# Side-chain replacements in a minibinder against nicotinamide-nucleotide amidase

The target was a bacterial nicotinamide-nucleotide amidase, possibly a single domain of the full protein. Its binding site was a largely helical surface with adjoining loops, where charged and polar side chains surrounded a few hydrophobic ones.

Target sequence: MEPISHDTPDELARALGEQLLARRWMMGTAESCTGGRIAAAMTSLSGSSAYFAGGIVSYSNEVKRRVLGVLAESLVQYGAVSRDVVEQMAQGAIEALGVDCAVATSGIAGPTGGTPDKPVGTVWIAAALKDQTHSACFHFQGDRHQIMSQATCEALRLLLSLFANLCVEDA

Starting binder, 65 residues: MLTLKEAMELFRERVKGKKGLHWKFVKLMRGEQSKEDDKILEEDPEKYAEIYQEAMEKFLKKEEQ

Folding the sequences together gives this model.
Amino acid sequence: MEPISHDTPDELARALGEQLLARRWMMGTAESCTGGRIAAAMTSLSGSSAYFAGGIVSYSNEVKRRVLGVLAESLVQYGAVSRDVVEQMAQGAIEALGVDCAVATSGIAGPTGGTPDKPVGTVWIAAALKDQTHSACFHFQGDRHQIMSQATCEALRLLLSLFANLCVEDA
Amino acid sequence: MLTLKEAMELFRERVKGKKGLHWKFVKLMRGEQSKEDDKILEEDPEKYAEIYQEAMEKFLKKEEQ
């Protein structure tokens, strides 16, 4: 996992918007623990409707199932904070929102809700493009707000990193 | 006989590197889920594992690649 950079959410959102505009792609979000912060970062920029379609705050397992199509067996076997669930959230957001790519977060912002296997600060993040999905598990430090803010930045960074692996045509 | 968890992990390994195949199966299972299936998953995980494995094998045979 790459070290955390000093980029602000606004700088990451701007960089991501530039990549999306260059490709004429739309994006969306599926957020649990970040509570809508990723969508807020994307929409903070004037003109973002040209590349941001919307977000789903899937805070309950029932919303993950009904809106994002997350499988019951994935929730039962791995829990909501897991690779399989967050990847399905990202892919589900692509389908539900009709977009080209999406980012998803599922984690434990605290101060409660941690377990020995998944302590407070555990956040799974996925970024999906139509034919690929990448995910990573992060262990953030700090209070609830700090964990949510770090998860927001890392979600934007993960999706942005997928564009770095694509061939970008010059305008 | 595989547990549900083992079957799910086997499927993921079988489709590793095959773009979109995992999600395609997730969509298939999503479309087949019902309140009855949720009850089986909760109350008889061995029976659900058999259902899952059968669906998985049918899917893989259809995808011939």
């Amino acid at each position: 996992m790459e070290p955390i950079s000093h980029d602000t959410p606004d700088e990451l959102a701007r960089a991501l918007g530039e990549q999306l505009l260059a490709r004429r792609w739309m994006m969306g979000t599926a957020e649990s623990c970040t509570g809508g912060r990723i969508a807020a970062a994307m929409t903070s920029l004037s003109g973002s409707s040209a590349y941001f379609a919307g977000g789903i705050v899937s805070y309950s397992n029932e919303v993950k199932r009904r809106v994002l199509g997350v499988l019951a067996e994935s929730l039962v076997q791995y829990g909501a904070v897991s690779r399989d669930v967050v990847e399905q959230m990202a892919q589900g957001a692509i389908e539900a929102l009709g977009v080209d790519c999406a980012v998803a977060t599922s984690g434990i912002a605290g101060p409660t809700g941690g377990t020995p296997d998944k302590p407070v600060g555990t956040v799974w993040i996925a970024a999906a493009l139509k034919d690929q999905t990448h995910s990573a598990c992060f262990h953030f430090q700090g209070d609830r707000h700090q964990i949510m803010s770090q998860a927001t930045c890392e979600a934007l960074r993960l999706l942005l990193s997928l564009f770095a692996n694509l061939c970008v045509e010059d305008a | 006989m595989l547990t549900l968890k083992e079957a799910m992990e086997l499927f993921r390994e079988r489709v590793k590197g095959k773009k979109g195949l995992h999600w395609k199966f997730v969509k298939l299972m999503r479309g087949e889920q019902s309140k009855e299936d949720d009850k089986i998953l909760e109350e008889d995980p061995e029976k659900y594992a058999e259902i899952y494995q059968e669906a998985m094998e049918k899917f893989l045979k259809k995808e011939e690649q």

At the start, the binder's first helix lay along target E73, S74, Q77 and Y78 and reached the charged cluster of R83, D84 and E87. Its second helix covered target L71 and the stretch from Q88 to E95, while its third and fourth helices gathered around target R65, A72, E73 and V76.

Nothing was measured in the lab: every structure and every change in binding came from computational prediction. At each step, a script made replacements in the binder, and the variant was compared with the reference, the best design up to that point.

## Step 1: K5N, M8G, R12A and Q33R

In the first helix, binder K5 rested against target Y78, and M8 lay among E73, S74, Q77 and Y78. R12 formed salt bridges with target D84 and E87, close to the like-charged R83. Binder Q33, in a loop, hydrogen-bonded to target R65 and E73.

With all four replaced, predicted affinity was much lower, and the variant could not be placed reliably on the target. Glycine removed a well-surrounded side chain and tends to weaken helices, alanine could not form salt bridges, and the new arginine may have been repelled by R65. No single cause could be separated out. The starting design remained the reference.

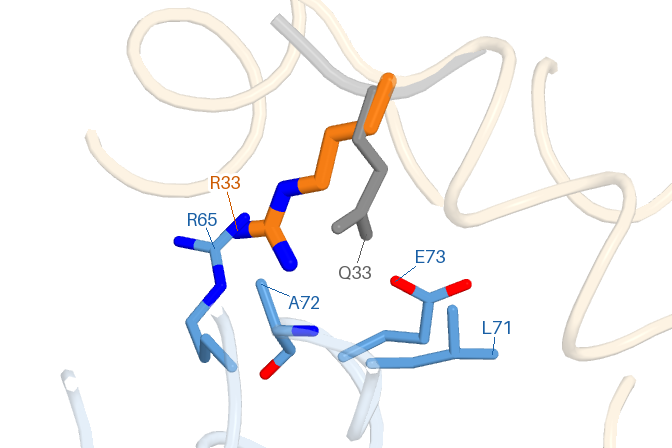
Q33R, overlaid on the reference pose, with the old side chain in gray, the new one in orange and target R65, L71, A72 and E73 in blue. Only one of the repeated predictions is pictured each time, with dashes for its possible hydrogen bonds; the text counts only contacts that most of the models share.

## Step 2: D38Y

Binder D38, in the third helix, formed a salt bridge with target R65. Tyrosine in its place gave lower predicted affinity.

The new ring touched target A72, but the salt bridge was gone, as was the hydrogen bond from binder Q33 to R65. A small nonpolar contact probably could not repay the loss of these polar partners for the arginine. D38 was retained.

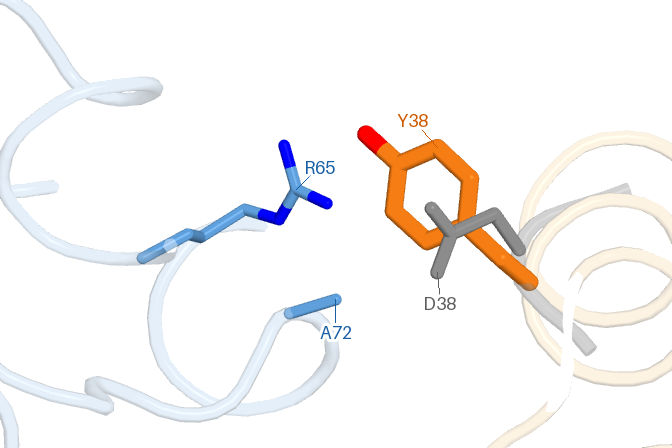
D38Y beside target R65 and A72.

## Step 3: K5Q, R12L, D38L and Y52V

Binder K5 touched target Y78, R12 paired with D84 and E87, and D38 paired with R65. Y52, in the fourth helix, leaned against target E73.

Predicted affinity fell sharply, and no dependable binding arrangement emerged. The leucines removed charge pairing in separate parts of the interface, while valine offered far less reach than tyrosine. These were plausible causes, though their shares were unknown. None of the replacements was kept.

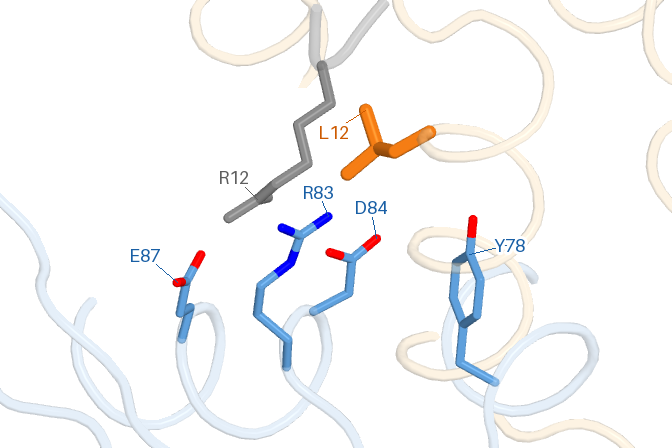
R12L, overlaid on the reference pose, with target Y78, R83, D84 and E87.

## Step 4: Y52F

This replacement removed only the hydroxyl from binder Y52, whose side chain lay against target E73. Predicted affinity was higher, and the variant became the reference.

F52 still touched E73, but the binder shifted. Binder K5 reached target Q77, and H22 hydrogen-bonded to the backbone of G69. Binder E9 lost its hydrogen bond to target Y78 and approached the like-charged D84, while W23 left Q91 and G92. The ring apparently sufficed for the local contact. The gain may have come from the altered seating as a whole, since the individual changes pointed both ways.

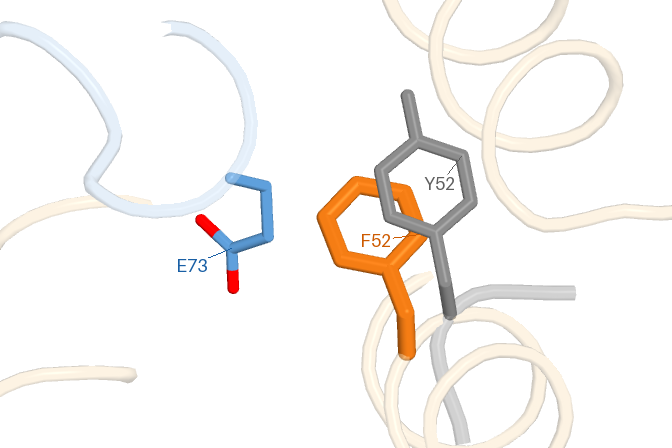
Y52F next to target E73.

## Step 5: L41W

Binder L41, in the third helix, nestled against target A72, E73 and V76. Tryptophan left predicted affinity far lower, with the binder's position uncertain.

Leucine suited this small, partly hydrophobic patch. The larger, rigid indole probably could not fit without pushing the neighboring contacts apart. The reference kept L41.

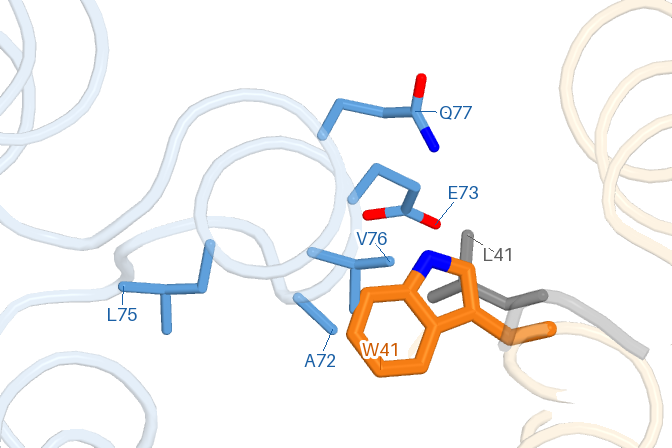
L41W, overlaid on the reference pose, with target A72, E73, L75, V76 and Q77.

## Step 6: K35E

Binder K35, in the third helix, had no persistent contact with the target. Reversing its charge lowered predicted affinity greatly, and the model no longer settled on a trustworthy complex.

Direct contacts did not explain this. The glutamate joined an already acidic stretch of the binder, so a change in local shape or longer-range electrostatics was possible. The variant was set aside.

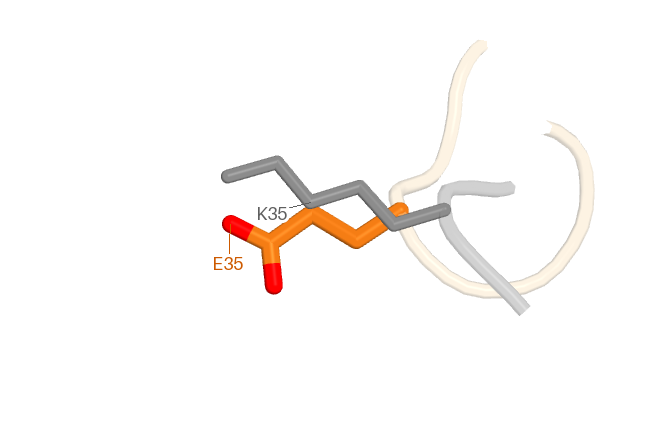
K35E, overlaid on the reference pose, with no target residue near enough to draw.

## Step 7: M8F

Binder M8 lay among target E73, S74, Q77 and Y78. Much lower predicted affinity followed its replacement with phenylalanine, and no reliable bound structure was obtained.

Methionine can bend to follow an uneven surface. A flat, stiff ring probably fitted this space poorly, even though it preserved the hydrophobic character. M8 stayed.

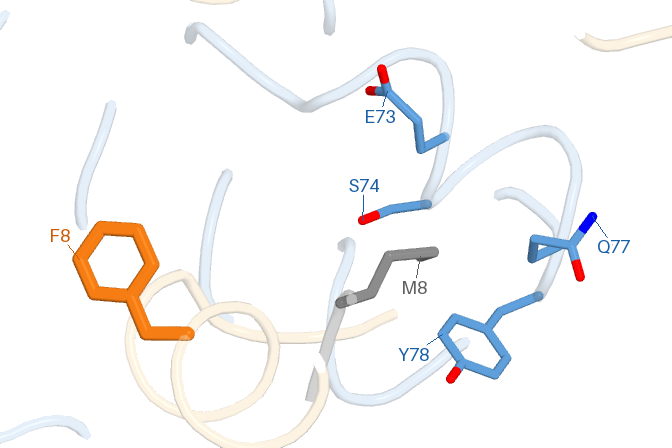
M8F, overlaid on the reference pose, among target E73, S74, Q77 and Y78.

## Step 8: P45V

Binder P45, at the beginning of the fourth helix, only grazed target Q77. With valine there, predicted affinity was far lower and the docking became unreliable.

So marginal a contact hardly accounted for the drop. Proline often favors the start of a helix, and here it may have set the turn that positioned binder Y48 and F52 against target E73. The reference was unchanged.

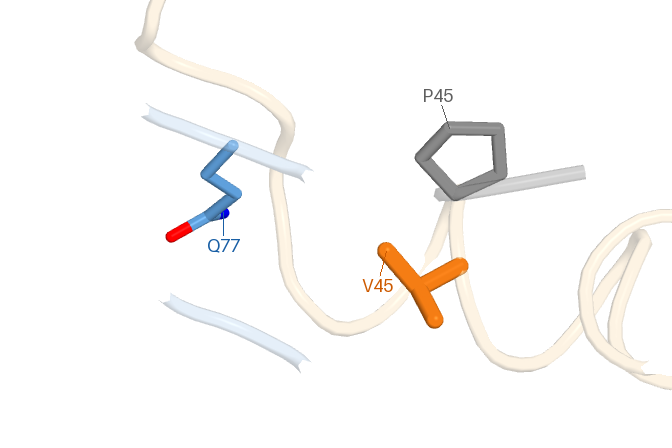
P45V near target Q77.

## Step 9: E32K

Binder E32, at the end of the second helix, made no lasting contact with the target. The lysine variant had higher predicted affinity and became the reference, carrying Y52F with it.

K32 made no lasting contact either, so the interface gave no direct explanation. A more positive binder might have suited the acidic residues of the site, but that remained a conjecture.

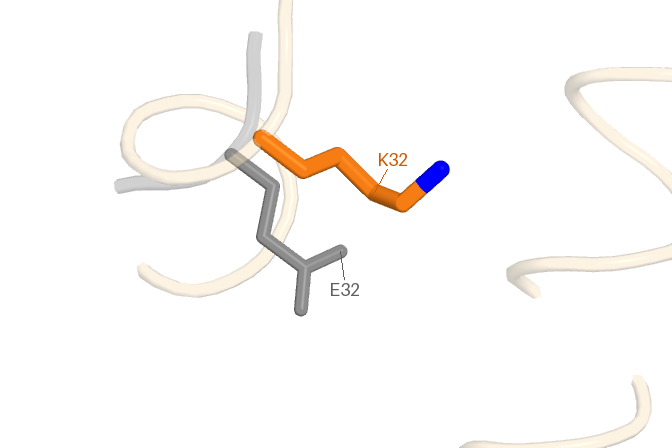
E32K, with no target residue within drawing distance.

## Step 10: F52Y

Binder F52 sat against target E73, and this replacement restored its hydroxyl with K32 now present. Predicted affinity was lower.

Y52 kept the E73 contact, and the binder moved again. Binder E9 regained its hydrogen bond to target Y78 and left D84, R12 gained a salt bridge with D84, and K19 touched D131. Meanwhile, binder K5 lost target Q77 and F11 lost L71. The result agreed with step 4 and suggested that, in this background, the overall seating mattered more than the recovered polar bonds. F52 remained in the reference.

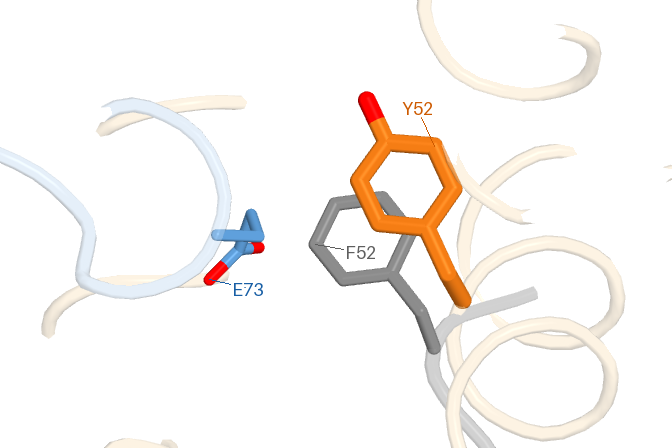
F52Y beside target E73.

## Step 11: F11I, K35E, D37Q and F52Y

Binder F11, in the first helix, touched target L71, and F52 touched E73. K35 and D37, both in the third helix, had no regular target partners. Together, the replacements gave higher predicted affinity, and all four entered the reference alongside K32.

I11, E35 and Q37 made no consistent target contacts, while Y52 stayed against E73. In the shifted complex, binder E9 hydrogen-bonded to target Y78 and moved away from D84, and R12 paired with D84. The backbone of binder G20 also formed a hydrogen bond with the backbone of target D131. The K5 contact with Q77 and the H22 bond to G69 disappeared.

K35E and F52Y had each lowered predicted affinity alone, so their effects evidently depended on the surrounding sequence. D37Q may have offset the added charge of E35, and I11 may have let the helices settle differently, but no variant isolated either contribution.

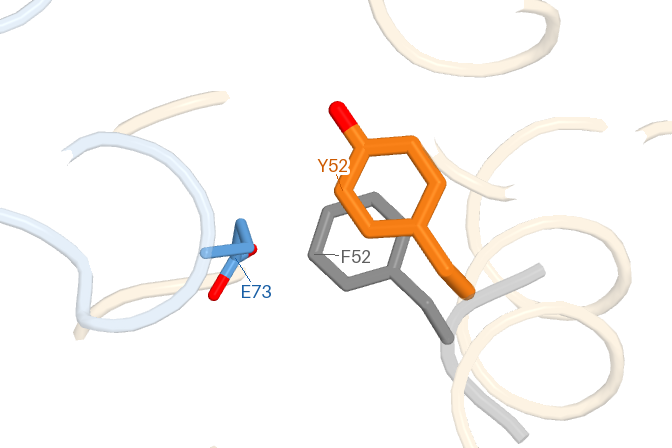
F52Y, one of this step's replacements, with target E73.

## Step 12: K5A

Binder K5 rested against target Y78. Shortening it to alanine left predicted affinity essentially unchanged.

A5 only brushed target Q77 and Y78, and binder E9 gained a salt bridge with R83. Either the lysine contributed little or the new pairing compensated for it. With no clear gain, the reference kept K5.

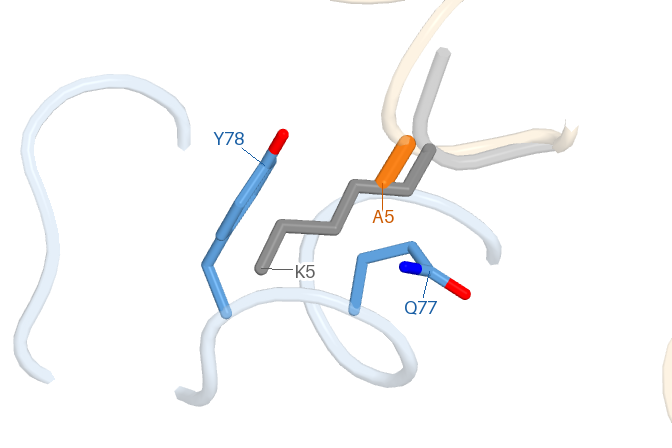
K5A near target Q77 and Y78.

## Step 13: R12M

Binder R12 lay against target R83 and formed salt bridges with D84 and E87. Predicted affinity was much lower with methionine.

M12 made only faint contact with R83 and D84. Farther away, binder W23 lost target I94, A128 and D131 and touched G92 instead. Methionine preserved much of arginine's length but none of its charge, suggesting that pairing with the acids outweighed any repulsion from R83. R12 was kept.

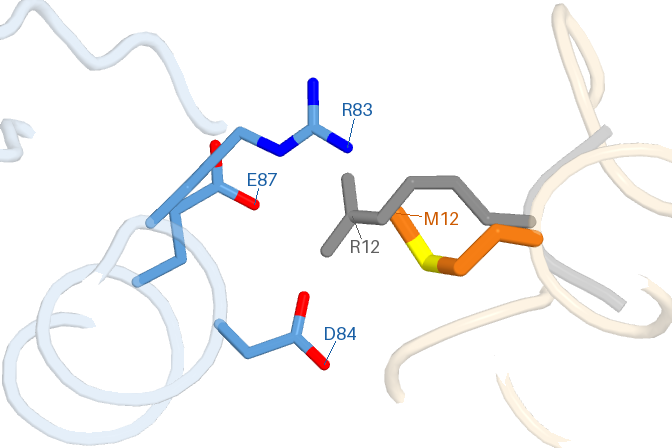
R12M facing target R83, D84 and E87.

## Step 14: L4Q, M8Q, M29Q and Y48F

Binder L4 touched target Q77, and M8 lay among E73, S74, Q77 and Y78. M29, in the second helix, covered target L71. Y48, in the fourth, both leaned on and hydrogen-bonded to E73.

The combination produced far lower predicted affinity and no credible placement on the target. The glutamines made hydrophobic contact surfaces polar, and phenylalanine removed the hydroxyl available to bond with E73. Any of these could have contributed. The reference stood.

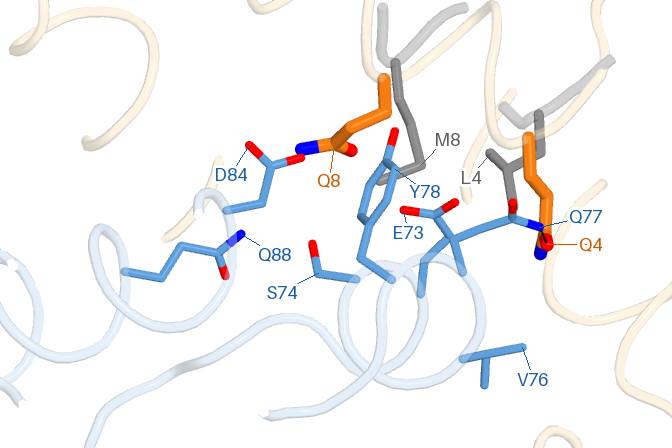
M8Q and L4Q with target E73, S74, V76, Q77, Y78, D84 and Q88.

## Step 15: Y52M

Binder Y52 again lay against target E73. Exchanging its ring for a methionine chain resulted in lower predicted affinity.

M52 scarcely reached E73, and contact with target Q77 passed from binder L4 to K5. Both tyrosine and phenylalanine had maintained the E73 contact, so a broad aromatic face probably served this position better than a flexible chain. Y52 was retained.

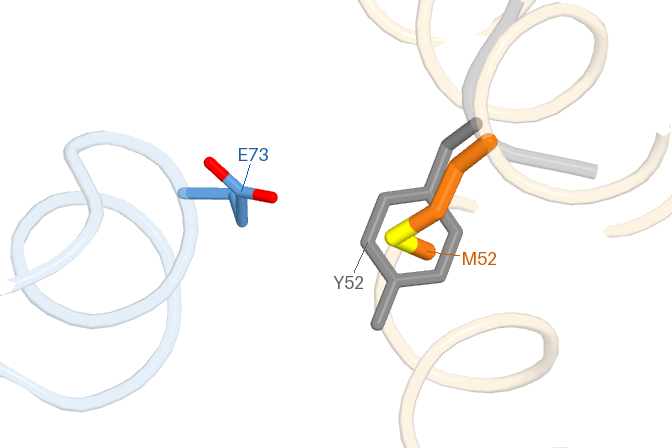
Y52M next to target E73.

## Step 16: W23N

Binder W23, in the second helix, spread across target Q91, I94, A128 and D131. Predicted affinity was about the same with asparagine.

N23 kept only the Q91 contact, while binder R30 gained a hydrogen bond to the backbone of target G69. The tryptophan apparently contributed less than its footprint suggested, although the new bond may have masked a loss. The reference kept W23.

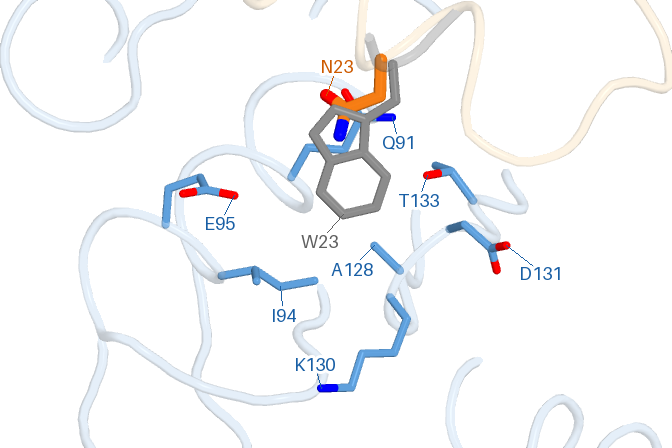
W23N with target Q91, I94, E95, A128, K130, D131 and T133.

## The resulting design

The best design was the one from step 11. It differed from the start by F11I, E32K, K35E and D37Q, with position 52 back at tyrosine. Its predicted affinity was much higher than the starting design's, and its interface was modelled with confidence. None of the altered side chains made a persistent target contact, so their combined benefit was presumably indirect.

Final sequence: MLTLKEAMELIRERVKGKKGLHWKFVKLMRGKQSEEQDKILEEDPEKYAEIYQEAMEKFLKKEEQ

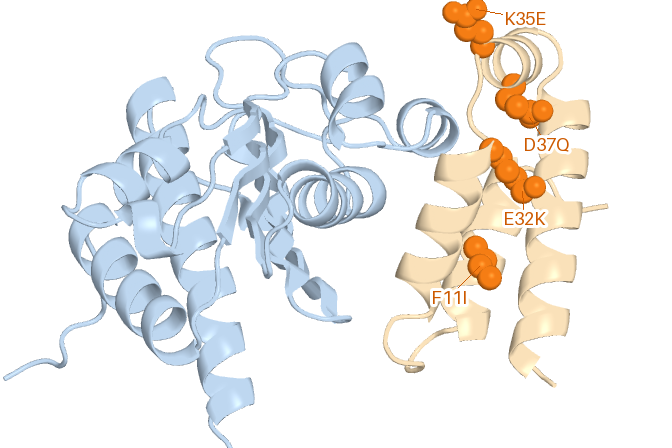
The whole final complex, with the target in pale blue, the binder in pale orange and side chains that differ from the start as orange spheres.

## What the predictions favored at this site

The predictions favored complementary charges: arginine at binder position 12 for target D84 and E87, and aspartate at 38 for target R65. They also favored moderately sized hydrophobic side chains, with methionine at 8 between target E73 and Y78 and leucine at 41 against A72, E73 and V76. Position 52 did best with an aromatic ring against target E73, the choice of tyrosine or phenylalanine depending on the rest of the sequence.

Binder L4 against target Q77, M29 against L71 and Y48 bonded to E73 were replaced only as a group, so their individual importance stayed uncertain. The modelled bonds from binder E9 to target Y78 and from G20 to D131 were never tested by replacement. Positions 5 and 23 each tolerated a smaller side chain.

The changes to avoid, by these predictions, were uncharged side chains at 12 or 38, bulky rings at 8 or 41, loss of the ring at 52 and valine in place of P45. Away from the interface, lysine was favored at 32, while glutamate at 35 fared well only in combination with other replacements.